# Editing an antibody against a helix-turn-helix protein

The target is a sigma factor-like helix-turn-helix DNA-binding protein from Limosilactobacillus: MDSKQQIKQAVQVSKLYYLDGATQAEIGKKLNLSRPTISRLLQFAREKNIVKISINDPLSNIEDLQHQLKKVSTKGCHY

The starting binder is an antibody Fv: VH: QVQLQQSGAEVKKPGESLKISCKGSGYTADYSVDGWVRQMPGKGLEWMGIISDYSGTTRYSPSFQGQVTISADKSISTAYMQWSSLKASDTAMYYCARKDVTLTGNIITITPDAFDIWGQGTMVTVSS VL: DIQMTQSPSTLSASVGDRVTITCRASQSIGDNLAWYQQKPGKAPKLLIYQASTLQSGVPSRFSGSESGTEFTLTISSLQPDDFATYYCQQYESYPLTFGQGTKLEIK

Predicted complex (target, then binder):
Amino acid sequence: MDSKQQIKQAVQVSKLYYLDGATQAEIGKKLNLSRPTISRLLQFAREKNIVKISINDPLSNIEDLQHQLKKVSTKGCHY
Amino acid sequence: QVQLQQSGAEVKKPGESLKISCKGSGYTADYSVDGWVRQMPGKGLEWMGIISDYSGTTRYSPSFQGQVTISADKSISTAYMQWSSLKASDTAMYYCARKDVTLTGNIITITPDAFDIWGQGTMVTVSS
Amino acid sequence: DIQMTQSPSTLSASVGDRVTITCRASQSIGDNLAWYQQKPGKAPKLLIYQASTLQSGVPSRFSGSESGTEFTLTISSLQPDDFATYYCQQYESYPLTFGQGTKLEIK
């Protein structure tokens, strides 16, 4: 499978999986692909930044809050 | 931070209709997949079905097919479950759960591929 | 339909213990398995997805593993906050199915 074809399949599989809520079994039946192939295409989509995972990371939330506090602190730098 | 607020507890008689809701707040995602889970008193979790607000596609557990209707209104970030005729055996806690999806051009931003956002539950009591 | 058989149904343990909870799928599900924690009167909380991937904010004492169709949740050193009921759920195919649950109690 060439890189362009793999990207097209990864996008197609990702839309079905994440947007439509299809299971890997449903996608396999629809596209005539094995579950290992679908799992690899989903992983490829993440590796190539076609899919980004939004993580509710406590440290990420702290960094966002620290960034917002820096913006306020810079403007109100009298405290 | 996304939060799910479910409608309040319901006390009903057999044969009555009911529609319960699950509303998202703090919501920044473009689309969601919403699932419904039943828990009978003292029992485990049962998956009932899901809806995609992107495609409108619903999928039901065979145990609930034809017994409930799942729907969504994307404009108000709300999913619904509806009974046309309640039974005493419908007495249970009902949870909604949500997976968020955001599209930025061709990039799909998701939460985990399992349900990580849950409502507080709606207790439904059906008794004569 | 894929059945998830969870064991044990009840587990008694002390703070500091290593505990193991097992789910067996009736057929291959790959790594399409989640673990949830539920405390009385509360909604389930996602602990682990893709069999072994720890959800953000979940303590590292929780881990998941798989061998064929057998999936294991391990708590390496039990804390007071960990006494709850635990459920596995497969999401390989519809209908999605839960195990029957494991109640983890203070010994």

Residues are numbered sequentially along each chain, not by an antibody scheme. Every structure and outcome here is a computed prediction, untested by experiment.

The site centres on target residues Tyr17 to Glu26, where a short loop joins two helices. Heavy-chain CDR-H2 surrounds target Asp20 with hydrogen bonds, and several heavy-chain side chains rest against target Leu19. CDR-H3 pairs backbone to backbone with the target from Ile50 to Ser54, while the light chain reaches target Thr23 to Glu26 and Arg35.

## CDR-H1 and CDR-L3

Round 1 puts threonine in place of heavy-chain Asp30, which has no steady contact with the target. The variant's predicted affinity is higher than that of the starting design, so it becomes the running best.

Thr30 makes no lasting contact either, but the pose shifts, bringing heavy-chain Trp47 and Ala97 against Tyr79 at the target's C-terminus. Removing a charge or adding a branched side chain may alter the loop, though the local contacts do not explain the gain.

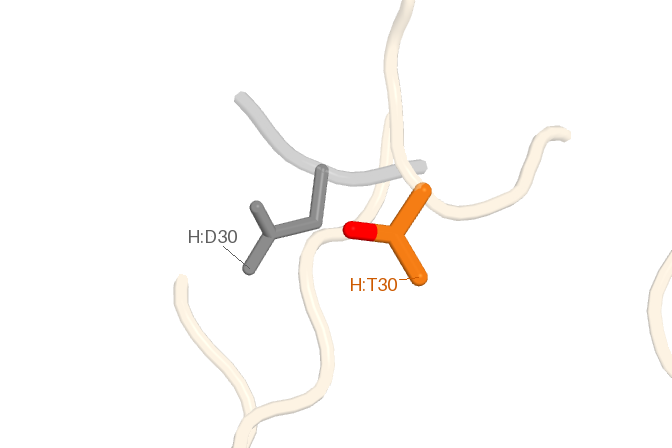
Threonine (orange) in place of heavy-chain Asp30 (gray), with target residues, blue in other close-ups, too distant to be drawn. Dashes in these pictures mark polar contacts in a single prediction; the text follows the consensus of the predictions, so the two can differ.

Round 2 tries serine in place of light-chain Tyr91, which lies against target Gly76 and Cys77 and hydrogen-bonds to the Gly76 backbone. Benchmarked against the running best, the serine variant ranks lower for predicted binding and is dropped.

Ser91 only grazes target Thr23. The pose moves, the contacts with target Tyr79 disappear, and heavy-chain Asp113 engages target Tyr17. In this design, the large ring may help set the binder's orientation.

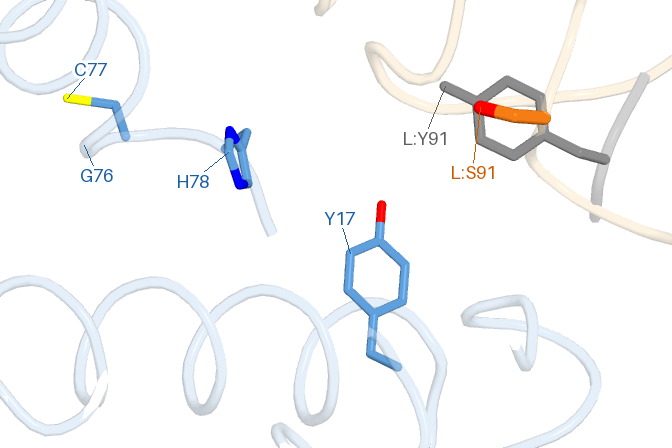
Serine in place of light-chain Tyr91, with target Tyr17, Gly76, Cys77 and His78.

Round 3 puts leucine in place of light-chain Tyr94, which touches target Thr23 and Glu26 and hydrogen-bonds to the backbone of Gly21. With this edit, the binder ends up binding better in the prediction, and Leu94 is carried forward.

Leucine keeps both packing contacts without the hydrogen bond, and heavy-chain Arg59 now meets target Ala22. Light-chain Tyr91 lets go of target Gly76, and heavy-chain Trp47 stops packing against target Tyr79, which suggests those contacts are dispensable. The smaller side chain may let the target loop settle closer.

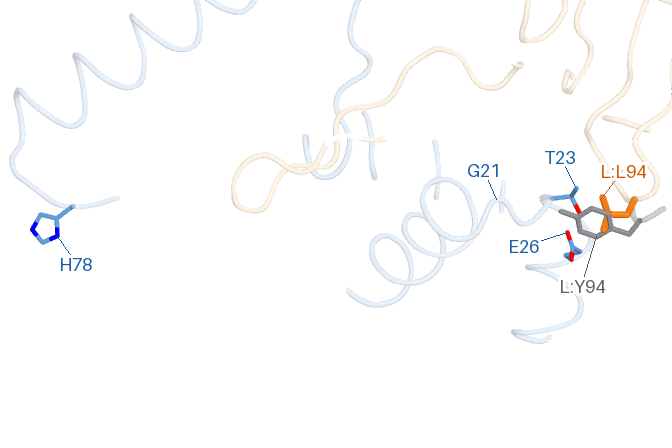
Leucine in place of light-chain Tyr94, with target Gly21, Thr23, Glu26 and His78.

Round 4 combines isoleucine in place of heavy-chain Val33 with serine in place of light-chain Tyr91. The valine rests on target Gly21, and the tyrosine now only brushes target Tyr17 and Thr23. Predicted affinity versus the running best is lower, so neither edit stays.

Ile33 still meets Gly21, Ser91 skims Thr23, and the shifted pose brings heavy-chain Ile110 against target Val51. This round alone cannot assign the loss to either edit.

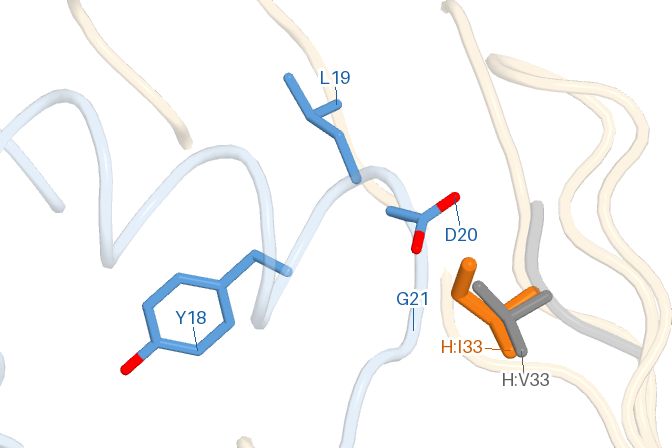
Isoleucine in place of heavy-chain Val33, with target Tyr18, Leu19, Asp20 and Gly21.

## CDR-H3 and the neighbouring light chain

Round 5 tries isoleucine in place of heavy-chain Thr102, which has no stable target partner. Benchmarked against the running best, the variant ranks lower for computed binding, and threonine stays.

Ile102 finds no partner either, and the pose shifts. The contacts offer no explanation, although the threonine hydroxyl might help shape the loop.

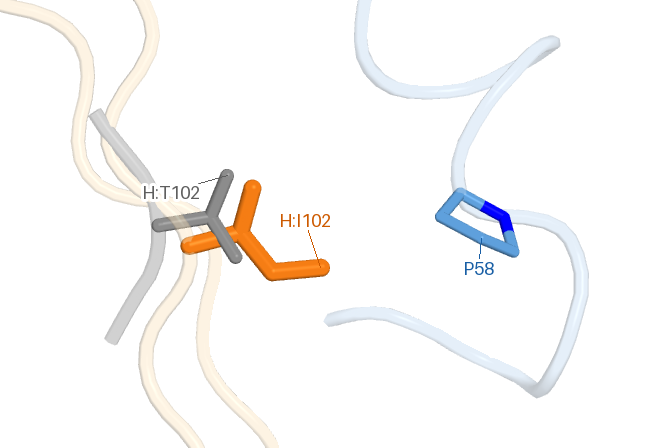
Isoleucine in place of heavy-chain Thr102, with target Pro58.

Round 6 puts isoleucine in place of heavy-chain Val101, which sits against target Tyr18 and Leu19. The binder is predicted to end up binding worse, so valine is retained.

Ile101 keeps Leu19 but loses Tyr18. Valine probably already fits this space, and an extra carbon may prevent the side chain from meeting both neighbours.

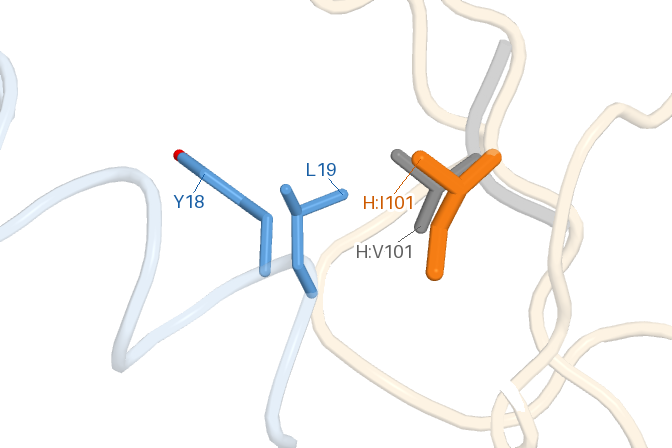
Isoleucine in place of heavy-chain Val101, with target Tyr18 and Leu19 and the old binder laid onto the new pose.

Round 7 pairs tyrosine in place of heavy-chain Asp113 with isoleucine in place of light-chain Leu96. The aspartate currently has no steady target contact, and the leucine just reaches target Thr23. Predicted affinity is far lower than for the running best, and both edits are discarded.

The variant cannot be placed on the target with confidence, so its contacts cannot be read. A bulky ring or altered branching could disturb the loops, but the two effects are not separated.

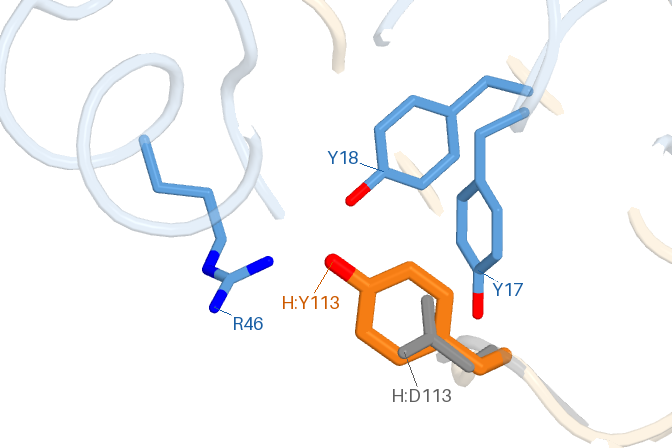
Tyrosine in place of heavy-chain Asp113, with target Tyr17, Tyr18 and Arg46 and the variant laid onto the earlier design's pose.

Round 8 introduces glutamate in place of heavy-chain Asp100 and aspartate in place of heavy-chain Asn106. Asp100 has no regular target contact, while Asn106 grazes target Ile50. Benchmarked against the running best, this variant ranks higher for predicted binding, and both edits are carried forward.

Asp106 rests against target Val11 and forms a salt bridge with target Lys15, whereas Glu100 gains no steady contact. Placing a negative charge beside the lysine is a plausible reason for the gain, but neither edit is tested alone.

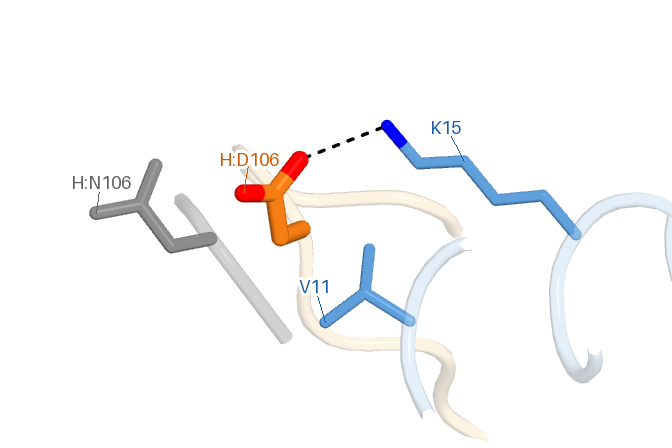
Aspartate in place of heavy-chain Asn106, with target Val11 and Lys15 and the old binder laid onto the new pose.

Round 9 tests serine in place of light-chain Tyr91 on this updated design, where the ring lightly touches target Tyr17 and Thr23. The binder ends up with weaker predicted binding, and tyrosine stays.

Serine keeps a faint contact with Thr23, and heavy-chain Asp113 meets target Tyr18 as the pose moves. Since little direct contact is lost, the ring may be supporting nearby binder loops.

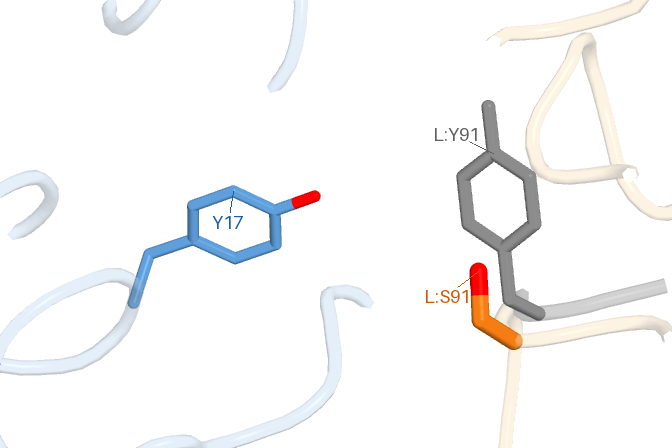
Serine in place of light-chain Tyr91, with target Tyr17.

Round 10 tries leucine in place of the same light-chain Tyr91, still at the edge of target Tyr17 and Thr23. Computed affinity versus the running best is far lower, so the edit is dropped.

Leu91 holds no steady target contact, the pose shifts, and heavy-chain Asp113 hydrogen-bonds to target Tyr17. Hydrophobicity alone apparently cannot replace tyrosine, perhaps because a branched side chain fits poorly where a flat ring lies.

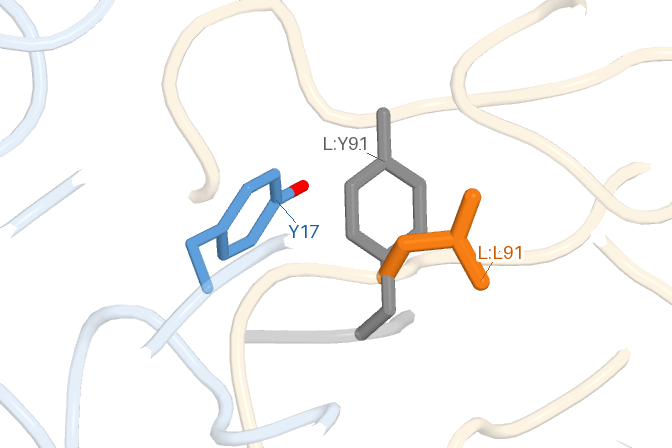
Leucine in place of light-chain Tyr91, with target Tyr17.

Round 11 puts alanine in place of heavy-chain Pro112, which only skims target Ser54. Benchmarked against the running best, the alanine variant ranks higher for predicted binding and takes its place.

Ala112 has no lasting target contact, and the pose shifts. Proline restricts the backbone, so replacing it may let CDR-H3 settle more comfortably. The contacts themselves do not account for the gain.

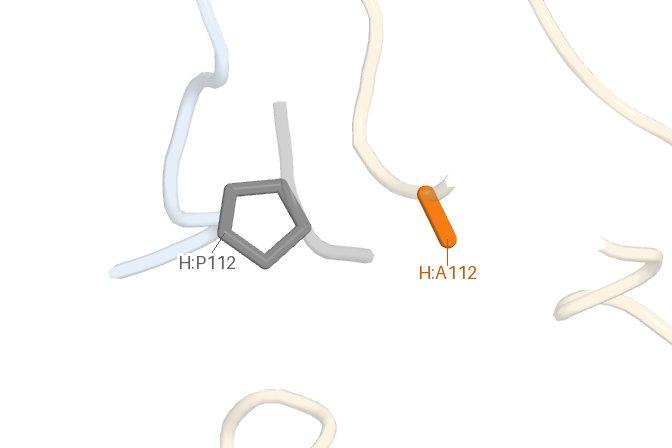
Alanine in place of heavy-chain Pro112, with the old binder laid onto the new pose and no target residue near enough to draw.

## Around the target's Gly21 to Thr23 loop

Round 12 tests isoleucine in place of heavy-chain Val33 alone, where valine lies against target Gly21. The binder is expected to bind about as well as before, and the running best keeps valine.

Ile33 makes the same contact, so the extra carbon seems to be tolerated without adding anything. This hints that serine caused the loss in round 4, although the surrounding design has since changed.

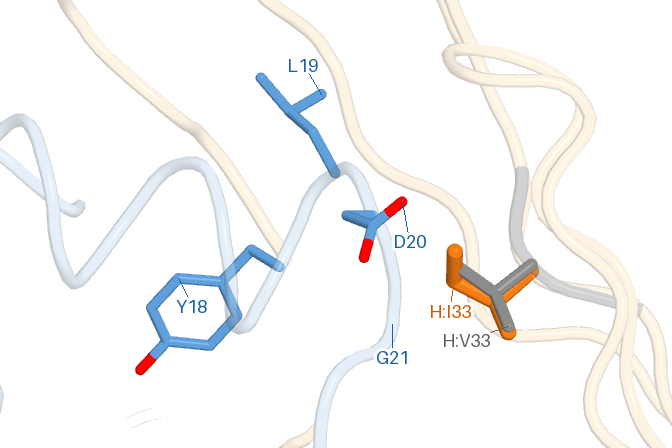
Isoleucine in place of heavy-chain Val33, with target Tyr18, Leu19, Asp20 and Gly21.

Round 13 places serine in place of light-chain Tyr91 alongside heavy-chain Ala112. The tyrosine still brushes target Tyr17 and Thr23. Predicted affinity is similar to that of the running best, which stays unchanged.

Ser91 grazes Thr23, and heavy-chain Asp113 packs against and hydrogen-bonds to target Tyr17. This time the pose holds. Only Ala112 distinguishes this variant from that of round 9, so the altered CDR-H3 may depend less on the ring for support.

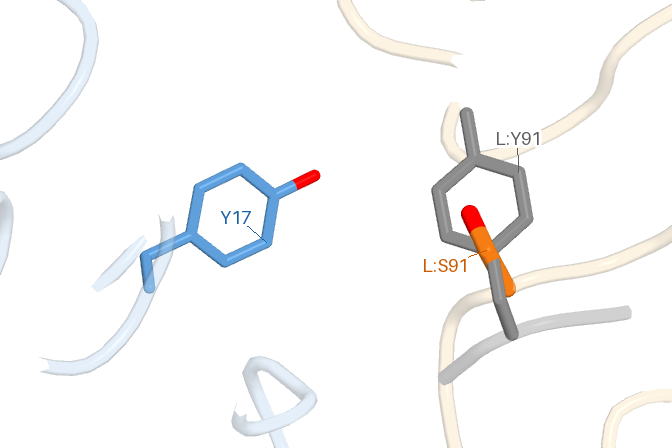
Serine in place of light-chain Tyr91, with target Tyr17.

Round 14 tries glutamine in place of light-chain Ser93, which has only glancing contact with target Thr23 and Ala25. Benchmarked against the running best, the variant ranks about equally for predicted binding and is not adopted.

Gln93 touches the same residues just as lightly. The longer polar side chain apparently finds no new partner.

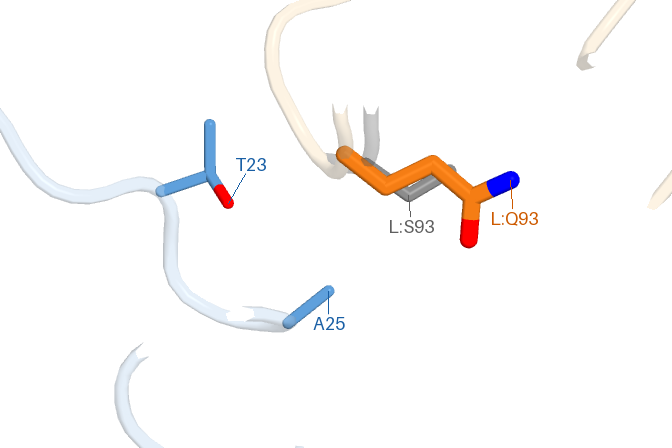
Glutamine in place of light-chain Ser93, with target Thr23 and Ala25.

Round 15 combines methionine in place of heavy-chain Arg59 with tryptophan in place of heavy-chain Leu103. The arginine forms salt bridges with target Asp20 and Glu26, hydrogen-bonds to the Asp20 backbone, and lies against Ala22 and Glu26. The leucine touches target Leu19. With these edits, the binder ends up binding worse in the prediction, and neither is kept.

Met59 only brushes its target neighbours, while Trp103 rests on target Lys15 and Leu19. Heavy-chain Thr57 loses its hydrogen bond to target Asp20, and heavy-chain Asp106 loses its salt bridge to Lys15. Lost charge pairing probably outweighs the added packing, though either edit could contribute.

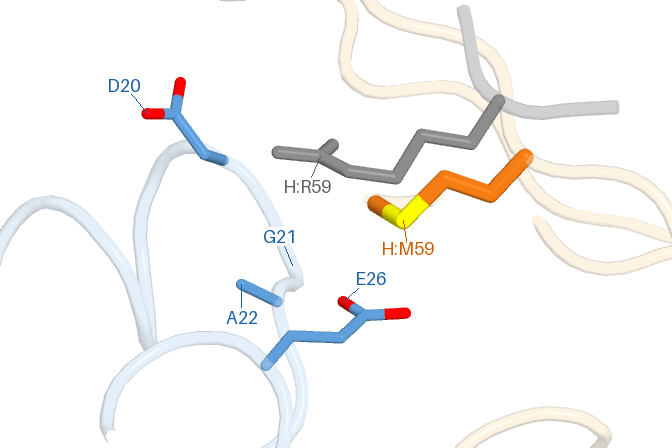
Methionine in place of heavy-chain Arg59, with target Asp20, Gly21, Ala22 and Glu26.

## The whole interface

The overall best is the round 11 design, whose predicted binding is far better than that of the start. It carries heavy-chain Thr30, Glu100, Asp106 and Ala112, plus light-chain Leu94, and its interface is modelled with confidence.

Its sequence is: VH: QVQLQQSGAEVKKPGESLKISCKGSGYTATYSVDGWVRQMPGKGLEWMGIISDYSGTTRYSPSFQGQVTISADKSISTAYMQWSSLKASDTAMYYCARKEVTLTGDIITITADAFDIWGQGTMVTVSS VL: DIQMTQSPSTLSASVGDRVTITCRASQSIGDNLAWYQQKPGKAPKLLIYQASTLQSGVPSRFSGSESGTEFTLTISSLQPDDFATYYCQQYESLPLTFGQGTKLEIK

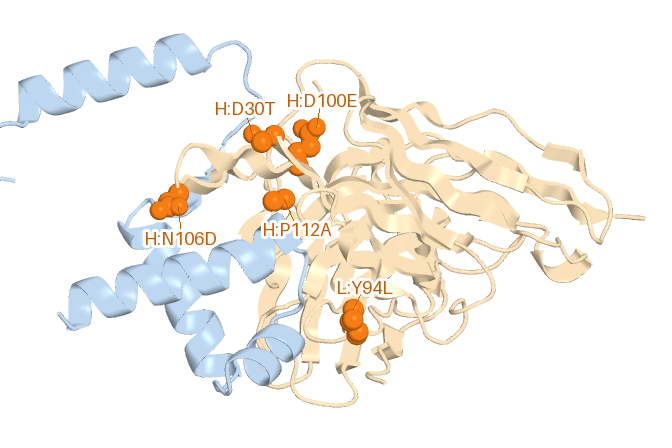
The whole final complex, with the target pale blue, the binder pale orange and side chains that differ from the start as orange spheres.

The predictions favor a binder that matches the target's charges. Heavy-chain Arg59 bridges target Asp20 and Glu26, while the hydroxyls of heavy-chain Ser55 and Thr57 also hold Asp20. Acidic side chains meet the target's basic ones: heavy-chain Asp106 at Lys15, heavy-chain Asp113 at Arg46, and light-chain Glu92 at Arg35.

They also favor closely fitted hydrophobic contacts. Heavy-chain Tyr31, Tyr54, Val101 and Leu103 surround target Leu19. Heavy-chain Ile108 and Ile110 cover target Tyr18 and Val51 while their backbones pair with the target strand. Beside target Thr23 and Glu26, leucine is preferred to tyrosine at light-chain position 94.

Away from direct contacts, the predictions favor threonine at heavy-chain positions 30 and 102 and alanine at 112. They argue against isoleucine at heavy-chain position 101, leucine at light-chain position 91, and the paired edits that remove the charge of heavy-chain Arg59 or Asp113. Tyrosine remains the safest choice at light-chain position 91, where serine matches it only once heavy-chain Ala112 is present.